The target is a Halobacterial output domain-containing protein from Halobacteria.

Target sequence: MTKTDVVTSVVKAVAAQDGVEPAELDLLYEYIDPEILENLCDQEKGDWNFTFQYSDHQVTLTHEGQIFVDGVLHTTSVSTTGE

Starting nanobody, numbered sequentially along the chain: QVQLQESGGGLVQAGGSLRLSCAASGNTSSIDVMGWYRQAPGKERELVASILRGGATIYADSVKGRFTISRDNAKNTVYLQMNSLKPEDTAVYYCAAGDRFSLGRVSDGGEDYEYWGQGTQVTVSS

Predicted starting complex, target first:
């Protein structure tokens, strides 16, 4: 799993929730430093969940790589094995 | 320089609640993350919860749904509401604070956090 996959996955999940293209969303860095997301995903160890505001949504990233937007699962992994 | 002062620890029966507070004083402008780590005897210090200035939160899975972290930026104070306490929650709870890079090693006992409190004991009896 690469760091850029988590940023892309978060943006895509929120765009899907809003029914828009990713390019129509506010820039992620206006809400959270993307490096924080990337550093969390680089950790090999931990049982954590991280919740932040992006646009008008609460986004939760789990240590397993799941992304929830307002409690709705939008991806099963930030890994590259799928989409 | 920043000083952190914890309060609110104590003895409580299983199933009970406690609220911890941590007030930061001094040159607090560089603090982006505040949170709580805990250490039980014979164990490594571990994440409980942290909160960023902008409101983003991180929790250890073991406390999610039972503990709630919150922050009053005007008072430079972070709170930890601890509900449904279990004997396994018995530990010294340490307040920690640092810049946004402190989360770079959230699972390593918080070694990247720059400032630490003295700790407050939480004891949960059955």
């Amino acid at each position: 799993m690469t760091k850029t996959d988590v940023v892309t996955s978060v943006v895509k999940a929120v765009a899907a929730q809003d029914g828009v293209e990713p390019a129509e969303l506010d820039l992620l860095y206006e809400y959270i430093d993307p490096e924080i997301l990337e550093n969390l995903c680089d950790q090999e160890k931990g049982d954590w969940n991280f919740t932040f505001q992006y646009s008008d949504h609460q986004v939760t990233l789990t240590h397993e790589g799941q992304i929830f937007v307002d409690g709705v699962l939008h991806t099963t992994s930030v890994s590259t094995t799928g989409e | 320089q920043v000083q952190l002062q914890e309060s609110g620890g104590g003895l409580v029966q299983a199933g009970g609640s406690l609220r911890l507070s941590c007030a930061a004083s001094g040159n607090t402008s560089s603090i982006d993350v505040m949170g709580w780590y805990r250490q039980a005897p014979g164990k490594e210090r571990e994440l409980v919860a942290s909160i960023l200035r902008g409101g983003a939160t991180i929790y250890a899975d073991s406390v999610k749904g039972r503990f709630t972290i919150s922050r009053d930026n005007a008072k430079n104070t972070v709170y930890l509401q601890m509900n449904s306490l279990k004997p396994e929650d018995t530990a010294v709870y340490y307040c920690a604070a640092g810049d946004r890079f402190s989360l770079g090693r959230v699972s390593d006992g918080g070694e990247d956090y720059e400032y630490w409190g003295q700790g407050t004991q939480v004891t949960v009896s059955s």

All structures and binding outcomes described here come from computation, not from measurement.

The first variant carries p.Leu103His in the nanobody's CDR3 and is strongly disfavored by the calculation. In the starting design, the backbone of Leu103 hydrogen bonds to the target's Gln43, whereas the histidine variant cannot be placed reliably on the target. Histidine could make the same backbone bond, so that contact does not explain the result, and the fault may lie in exchanging a greasy side chain for a polar ring. The starting sequence remains the working design.

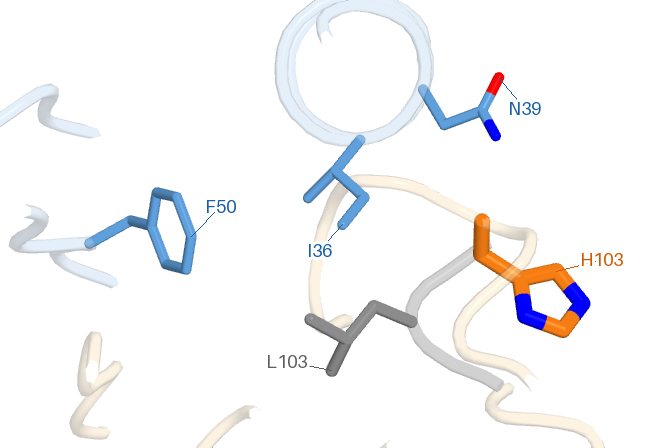
The p.Leu103His variant is overlaid on the earlier pose near target Ile36, Asn39 and Phe50, with the old side chain gray, the new one orange and target residues blue. These views use one predicted model apiece and draw its polar contacts as dashes; the discussion ignores those that don't recur across predictions.

The substitution p.Arg100Pro, also in CDR3, is expected to reduce affinity sharply. Arg100 lies against the target's Asp33 and forms a salt bridge with it, but with proline the model finds no dependable binding mode. Proline removes the positive charge and restricts the backbone, and either effect could contribute. Arginine stays.

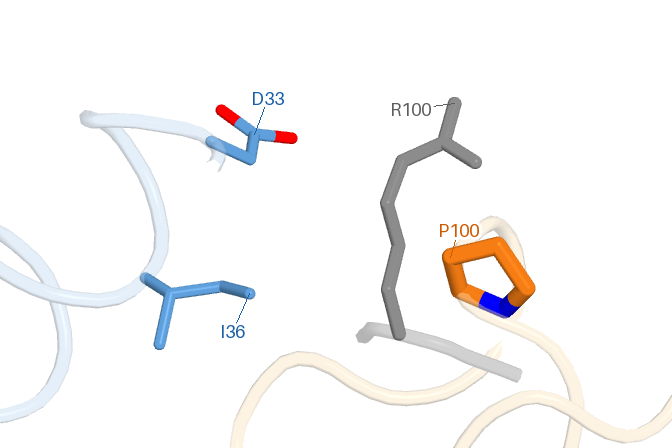
The p.Arg100Pro variant is overlaid on the earlier pose beside target Asp33 and Ile36.

With p.Ile58Leu in CDR2, the modelled interface improves. Ile58 rests on the target's Trp48 and Phe50, and leucine keeps both contacts while also reaching target Leu40. The two side chains are the same size, but leucine branches one carbon farther from the backbone, which probably suits the shape of this hydrophobic patch. The gain comes even though CDR3 gives up hydrogen bonds from the backbones of Leu103 and Gly104 to target Gln43, and from Ser107 to the backbone of target Lys45. This variant becomes the working design.

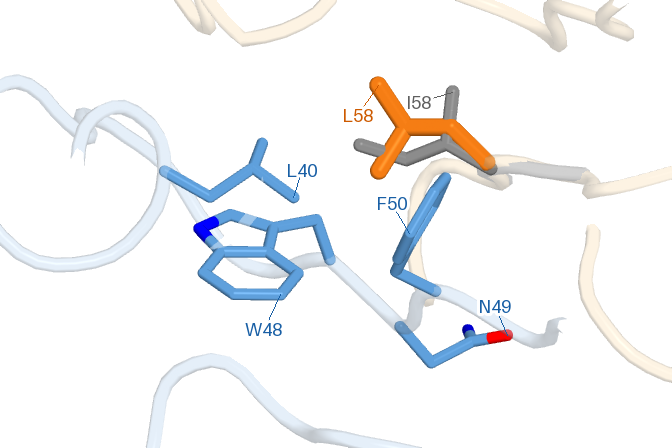
The p.Ile58Leu substitution is shown with target Leu40, Trp48, Asn49 and Phe50.

Nearby in CDR2, p.Leu52Lys is computed to be highly unfavorable. Leu52 only grazes the target's Ile36 and Phe50, yet the lysine variant has no trustworthy pose. Both target residues are nonpolar, so a charge placed here may lose contact with water and find no partner in return. Even a light contact can limit what a position accepts, and leucine is kept.

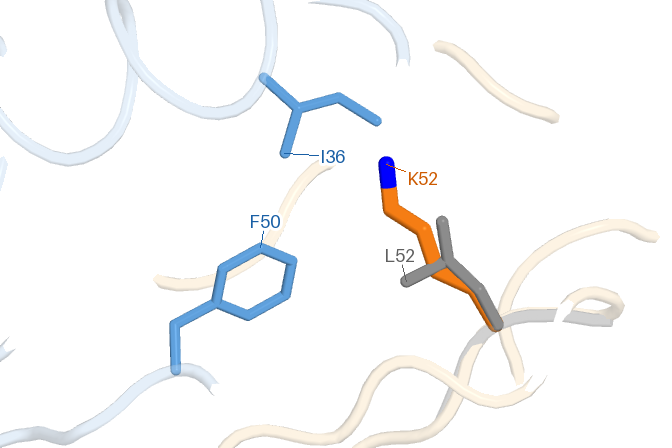
The p.Leu52Lys variant is overlaid on the earlier pose next to target Ile36 and Phe50.

The CDR3 substitution p.Gly104Arg is computed to be neutral. Glycine sits at the fringe of the target's Asn39 and Leu40, while arginine hydrogen bonds to target Gln43 through its backbone. Elsewhere in the loop, Arg100 gains a salt bridge with target Glu35 and Leu103 loses its packing against target Phe50. These shifts may offset one another, and the working design keeps Gly104.

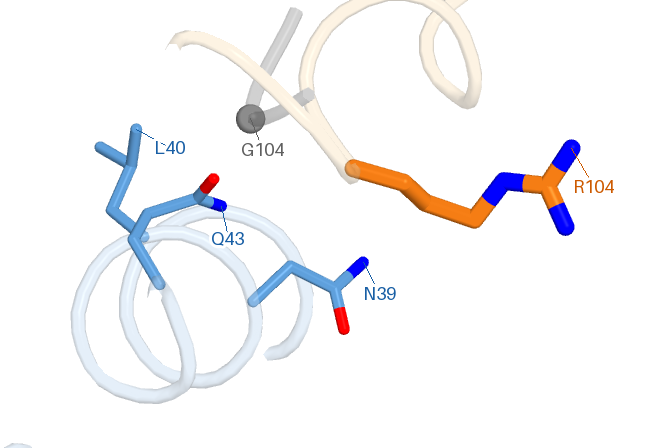
The p.Gly104Arg substitution is shown with target Asn39, Leu40 and Gln43.

When p.Arg100Phe is introduced, the modelled interface deteriorates badly. The salt bridge to the target's Asp33 is no longer possible, and no convincing complex emerges. Phenylalanine does not constrain the backbone as proline does, so the missing charge looks like a cause common to both. The substitution is dropped.

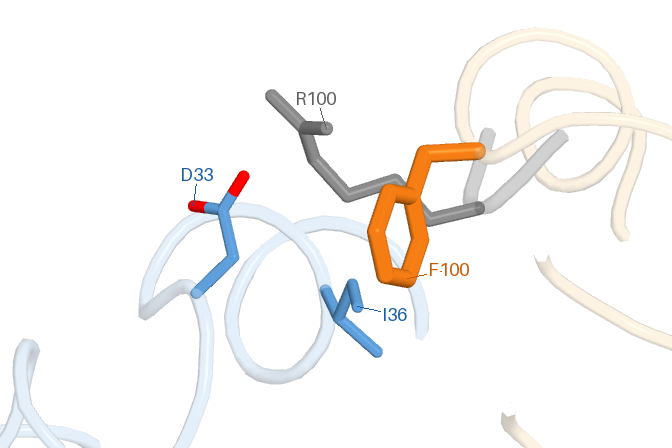
The p.Arg100Phe variant is overlaid on the earlier pose beside target Asp33 and Ile36.

Repeated on the working design that contains Leu58, p.Arg100Pro is again heavily disfavored by the calculation. As before, the ion pair with target Asp33 is removed and the nanobody's placement becomes uncertain. The better packing in CDR2 apparently cannot make up for this change in CDR3, and Arg100 is retained.

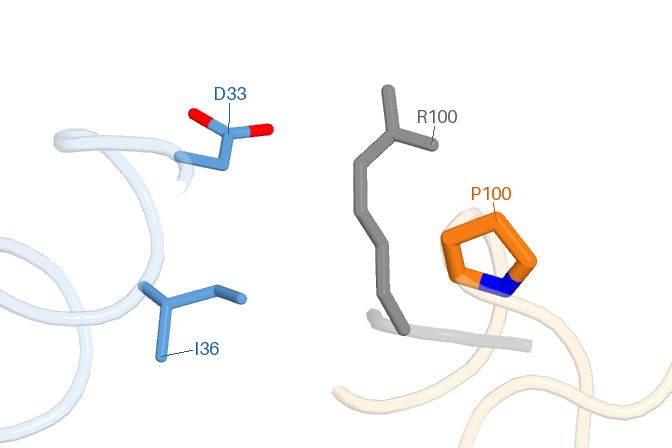
The p.Arg100Pro variant is laid onto the working design's pose, with target Asp33 and Ile36 drawn.

The variant with p.Leu58Asp is expected to reduce affinity greatly. Leucine's contacts with the target's Leu40, Trp48 and Phe50 give way to a model with no reliable binding position. Aspartate is shorter and charged, so it would probably cover less of the patch and pay a steep price for shedding water there. Leu58 remains.

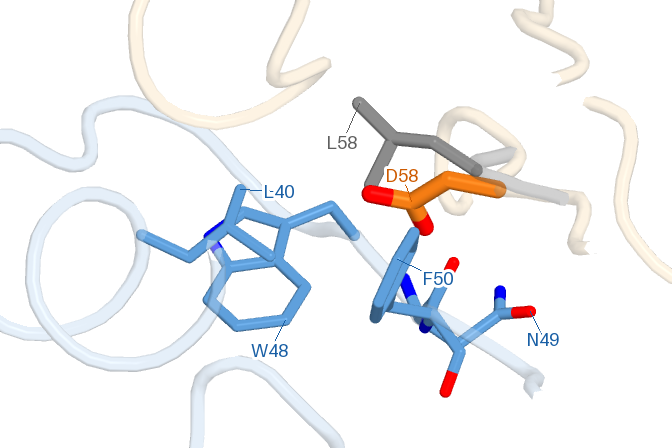
The p.Leu58Asp variant is overlaid on the earlier pose among target Leu40, Trp48, Asn49 and Phe50.

One position along CDR2, p.Tyr59Gln is favored by the calculation. Tyr59 hydrogen bonds to the target's Asn49 only through its own main chain, without help from its ring. Glutamine preserves the backbone-to-backbone bond, and its side chain now hydrogen bonds to Asn49 and packs against it. Amides both donate and accept hydrogen bonds, which plausibly makes glutamine a better partner for asparagine. In CDR3, the backbone of Gly104 also regains its bond to target Gln43. The substitution joins Leu58 in the working design.

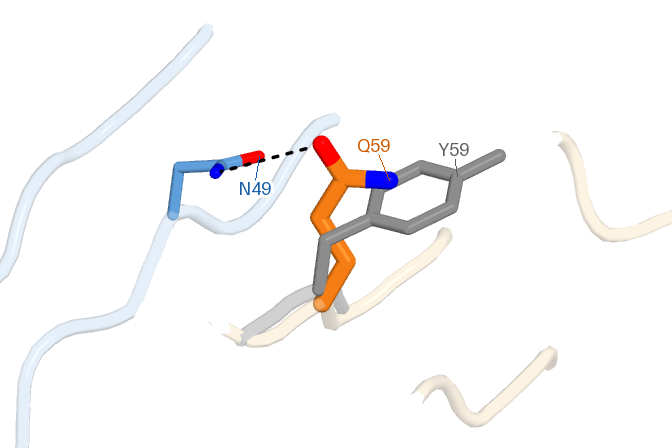
The p.Tyr59Gln substitution is shown with target Asn49.

In CDR3, p.Phe101Asn leaves the modelled interface about as good as before. Phe101 brushes the target's Glu35, and asparagine makes no consistent contact with the target. The ring seems to contribute little, since a small polar group replaces it at no evident cost. With nothing gained, the working design is unchanged.

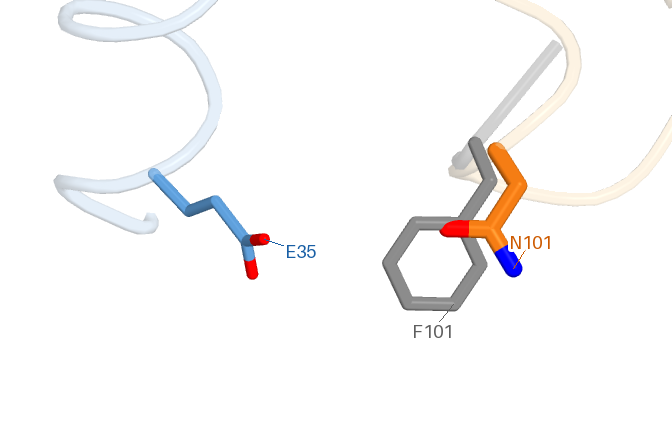
The p.Phe101Asn substitution is shown with target Glu35.

The calculation is indifferent to p.Gly104Ser. Serine makes the same backbone hydrogen bond to the target's Gln43 as glycine, while the nanobody's framework residue Asp61 comes close to the like-charged target Asp47. Together with the arginine variant, this suggests that position 104 contributes through its main chain and has room for different side chains. Glycine stays.

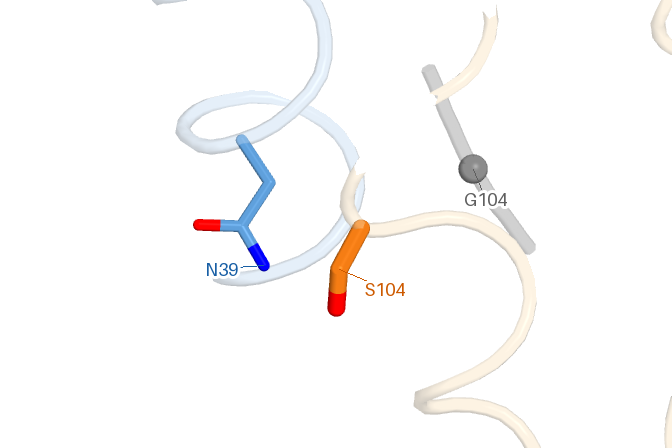
The p.Gly104Ser substitution is shown with target Asn39.

The substitution p.Arg100Tyr is computed to be unfavorable. Tyrosine packs against the target's Ile36, but the salt bridge with target Asp33 is gone. The penalty is smaller than for proline or phenylalanine, though those were tried before Gln59 was present, so the hydroxyl cannot be credited with the difference. All three replacements are uncharged, which supports the inference that this site needs a positive group. Arg100 is kept.

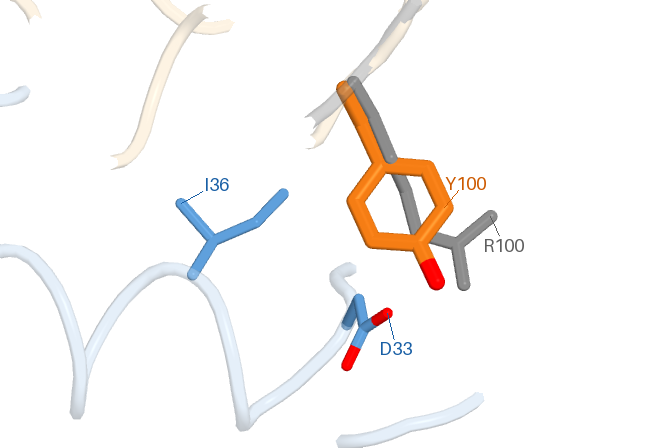
The p.Arg100Tyr substitution is shown with target Asp33 and Ile36.

Farther along CDR3, p.Ser107Glu is expected to leave affinity essentially unchanged. Serine and glutamate both lie against the target's Lys45, and no salt bridge appears despite the opposite charges. The nanobody's Arg100 and Phe101 pick up packing against target Ile36 and Glu35, respectively, without a net benefit. Charges that stay well hydrated often gain little from being neighbors, which may be the case here. Ser107 remains.

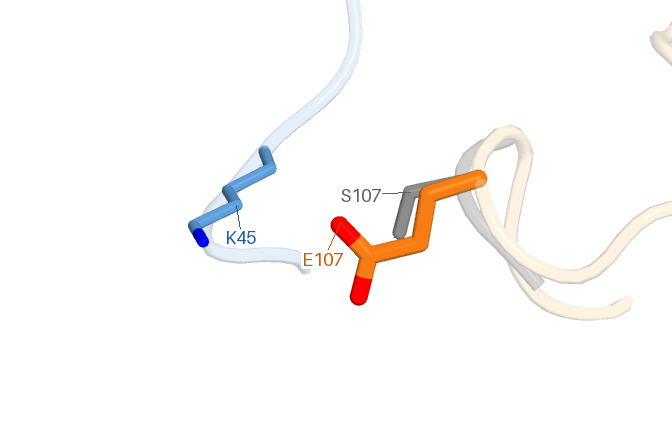
The p.Ser107Glu substitution is shown with target Lys45.

The modelled interface deteriorates severely with p.Leu58Phe. Leucine fits against the target's Leu40, Trp48 and Phe50, whereas the phenylalanine variant yields no credible pose. Hydrophobicity alone is therefore not enough, and a large, rigid ring probably cannot fit the space that leucine fills. The substitution is not adopted.

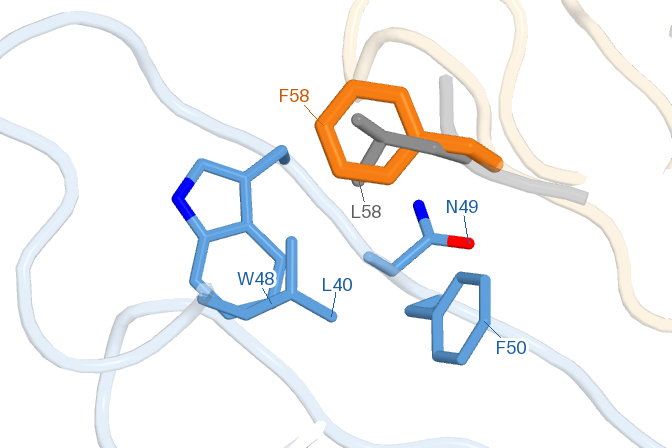
The p.Leu58Phe variant is overlaid on the earlier pose among target Leu40, Trp48, Asn49 and Phe50.

The CDR3 substitution p.Val106Leu is neither favored nor disfavored by the calculation. Both residues pack on the target's Trp48 and hydrogen bond through the backbone to target Gln43. The extra carbon finds no new partner, so either aliphatic side chain seems adequate, and the working design keeps valine.

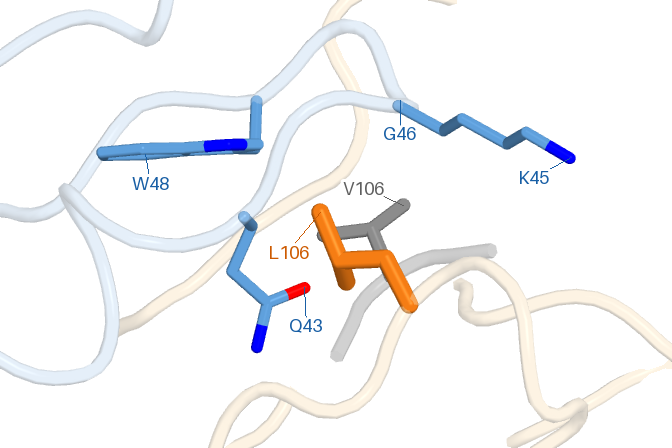
The p.Val106Leu substitution is shown with target Gln43, Lys45, Gly46 and Trp48.

Next to it, p.Arg105Tyr is computed to make no appreciable difference. Arginine and tyrosine each make only glancing contact with the target's Gln43. Unlike Arg100, this arginine has no acidic partner on the target, which may be why its charge is dispensable. The variant is not carried forward.

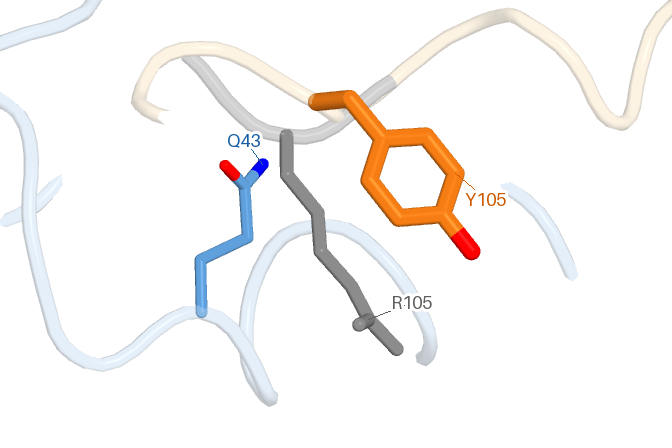
The p.Arg105Tyr substitution is shown with target Gln43.

With p.Leu58Tyr, the calculation gives a strongly unfavorable result. The packing against the target's Leu40, Trp48 and Phe50 is replaced by a complex too uncertain to interpret. Tyrosine brings the bulk of phenylalanine plus a hydroxyl, so the outcome fits the idea that this patch needs a medium-sized aliphatic residue. Leucine is retained.

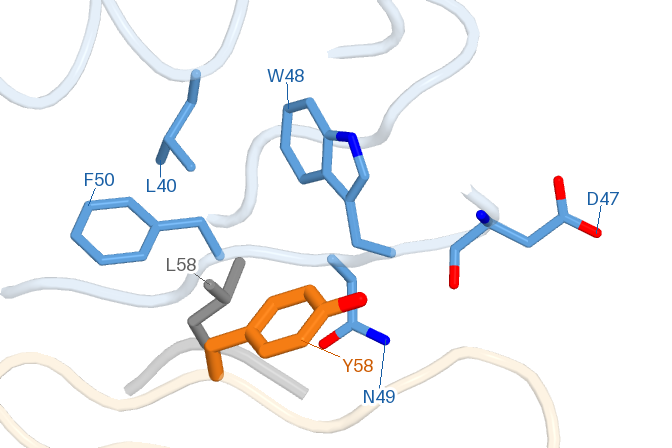
The p.Leu58Tyr variant is overlaid on the earlier pose among target Leu40, Asp47, Trp48, Asn49 and Phe50.

The best design overall carries p.Ile58Leu and p.Tyr59Gln. It is expected to enhance affinity greatly relative to the starting nanobody, and its interface is predicted with confidence.

Final sequence: QVQLQESGGGLVQAGGSLRLSCAASGNTSSIDVMGWYRQAPGKERELVASILRGGATLQADSVKGRFTISRDNAKNTVYLQMNSLKPEDTAVYYCAAGDRFSLGRVSDGGEDYEYWGQGTQVTVSS

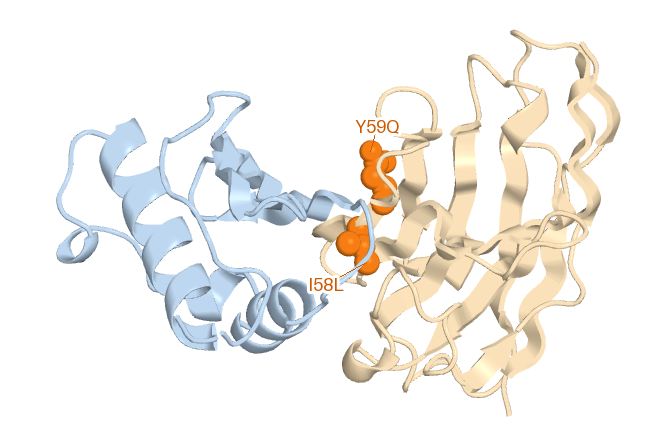
The final complex is shown with the target pale blue, the nanobody pale orange and the side chains that differ from the start as orange spheres.

For this target, the predictions favor a binder that pairs with its strand and covers the adjoining hydrophobic surface. The nanobody's Thr57, Gln59 and Asp61 form backbone hydrogen bonds with target Thr51, Asn49 and Asp47, respectively, and Asp61 also bonds to target Asn49 and His63. Among the side chains tried, the predictions prefer leucine at binder position 58, against target Leu40, Trp48 and Phe50, and glutamine at 59, facing target Asn49. The binder's Leu52 and Ala56 add nonpolar cover over target Phe50.

In CDR3, the predictions favor arginine at 100, paired with target Asp33, and leucine over histidine at 103. Valine or leucine at 106 serves equally against target Trp48, and positions 101, 104, 105 and 107 accept the replacements tried without a computed gain. The changes to avoid, according to the calculations, are aspartate or an aromatic ring at 58, lysine at 52, histidine at 103 and loss of the positive charge at 100.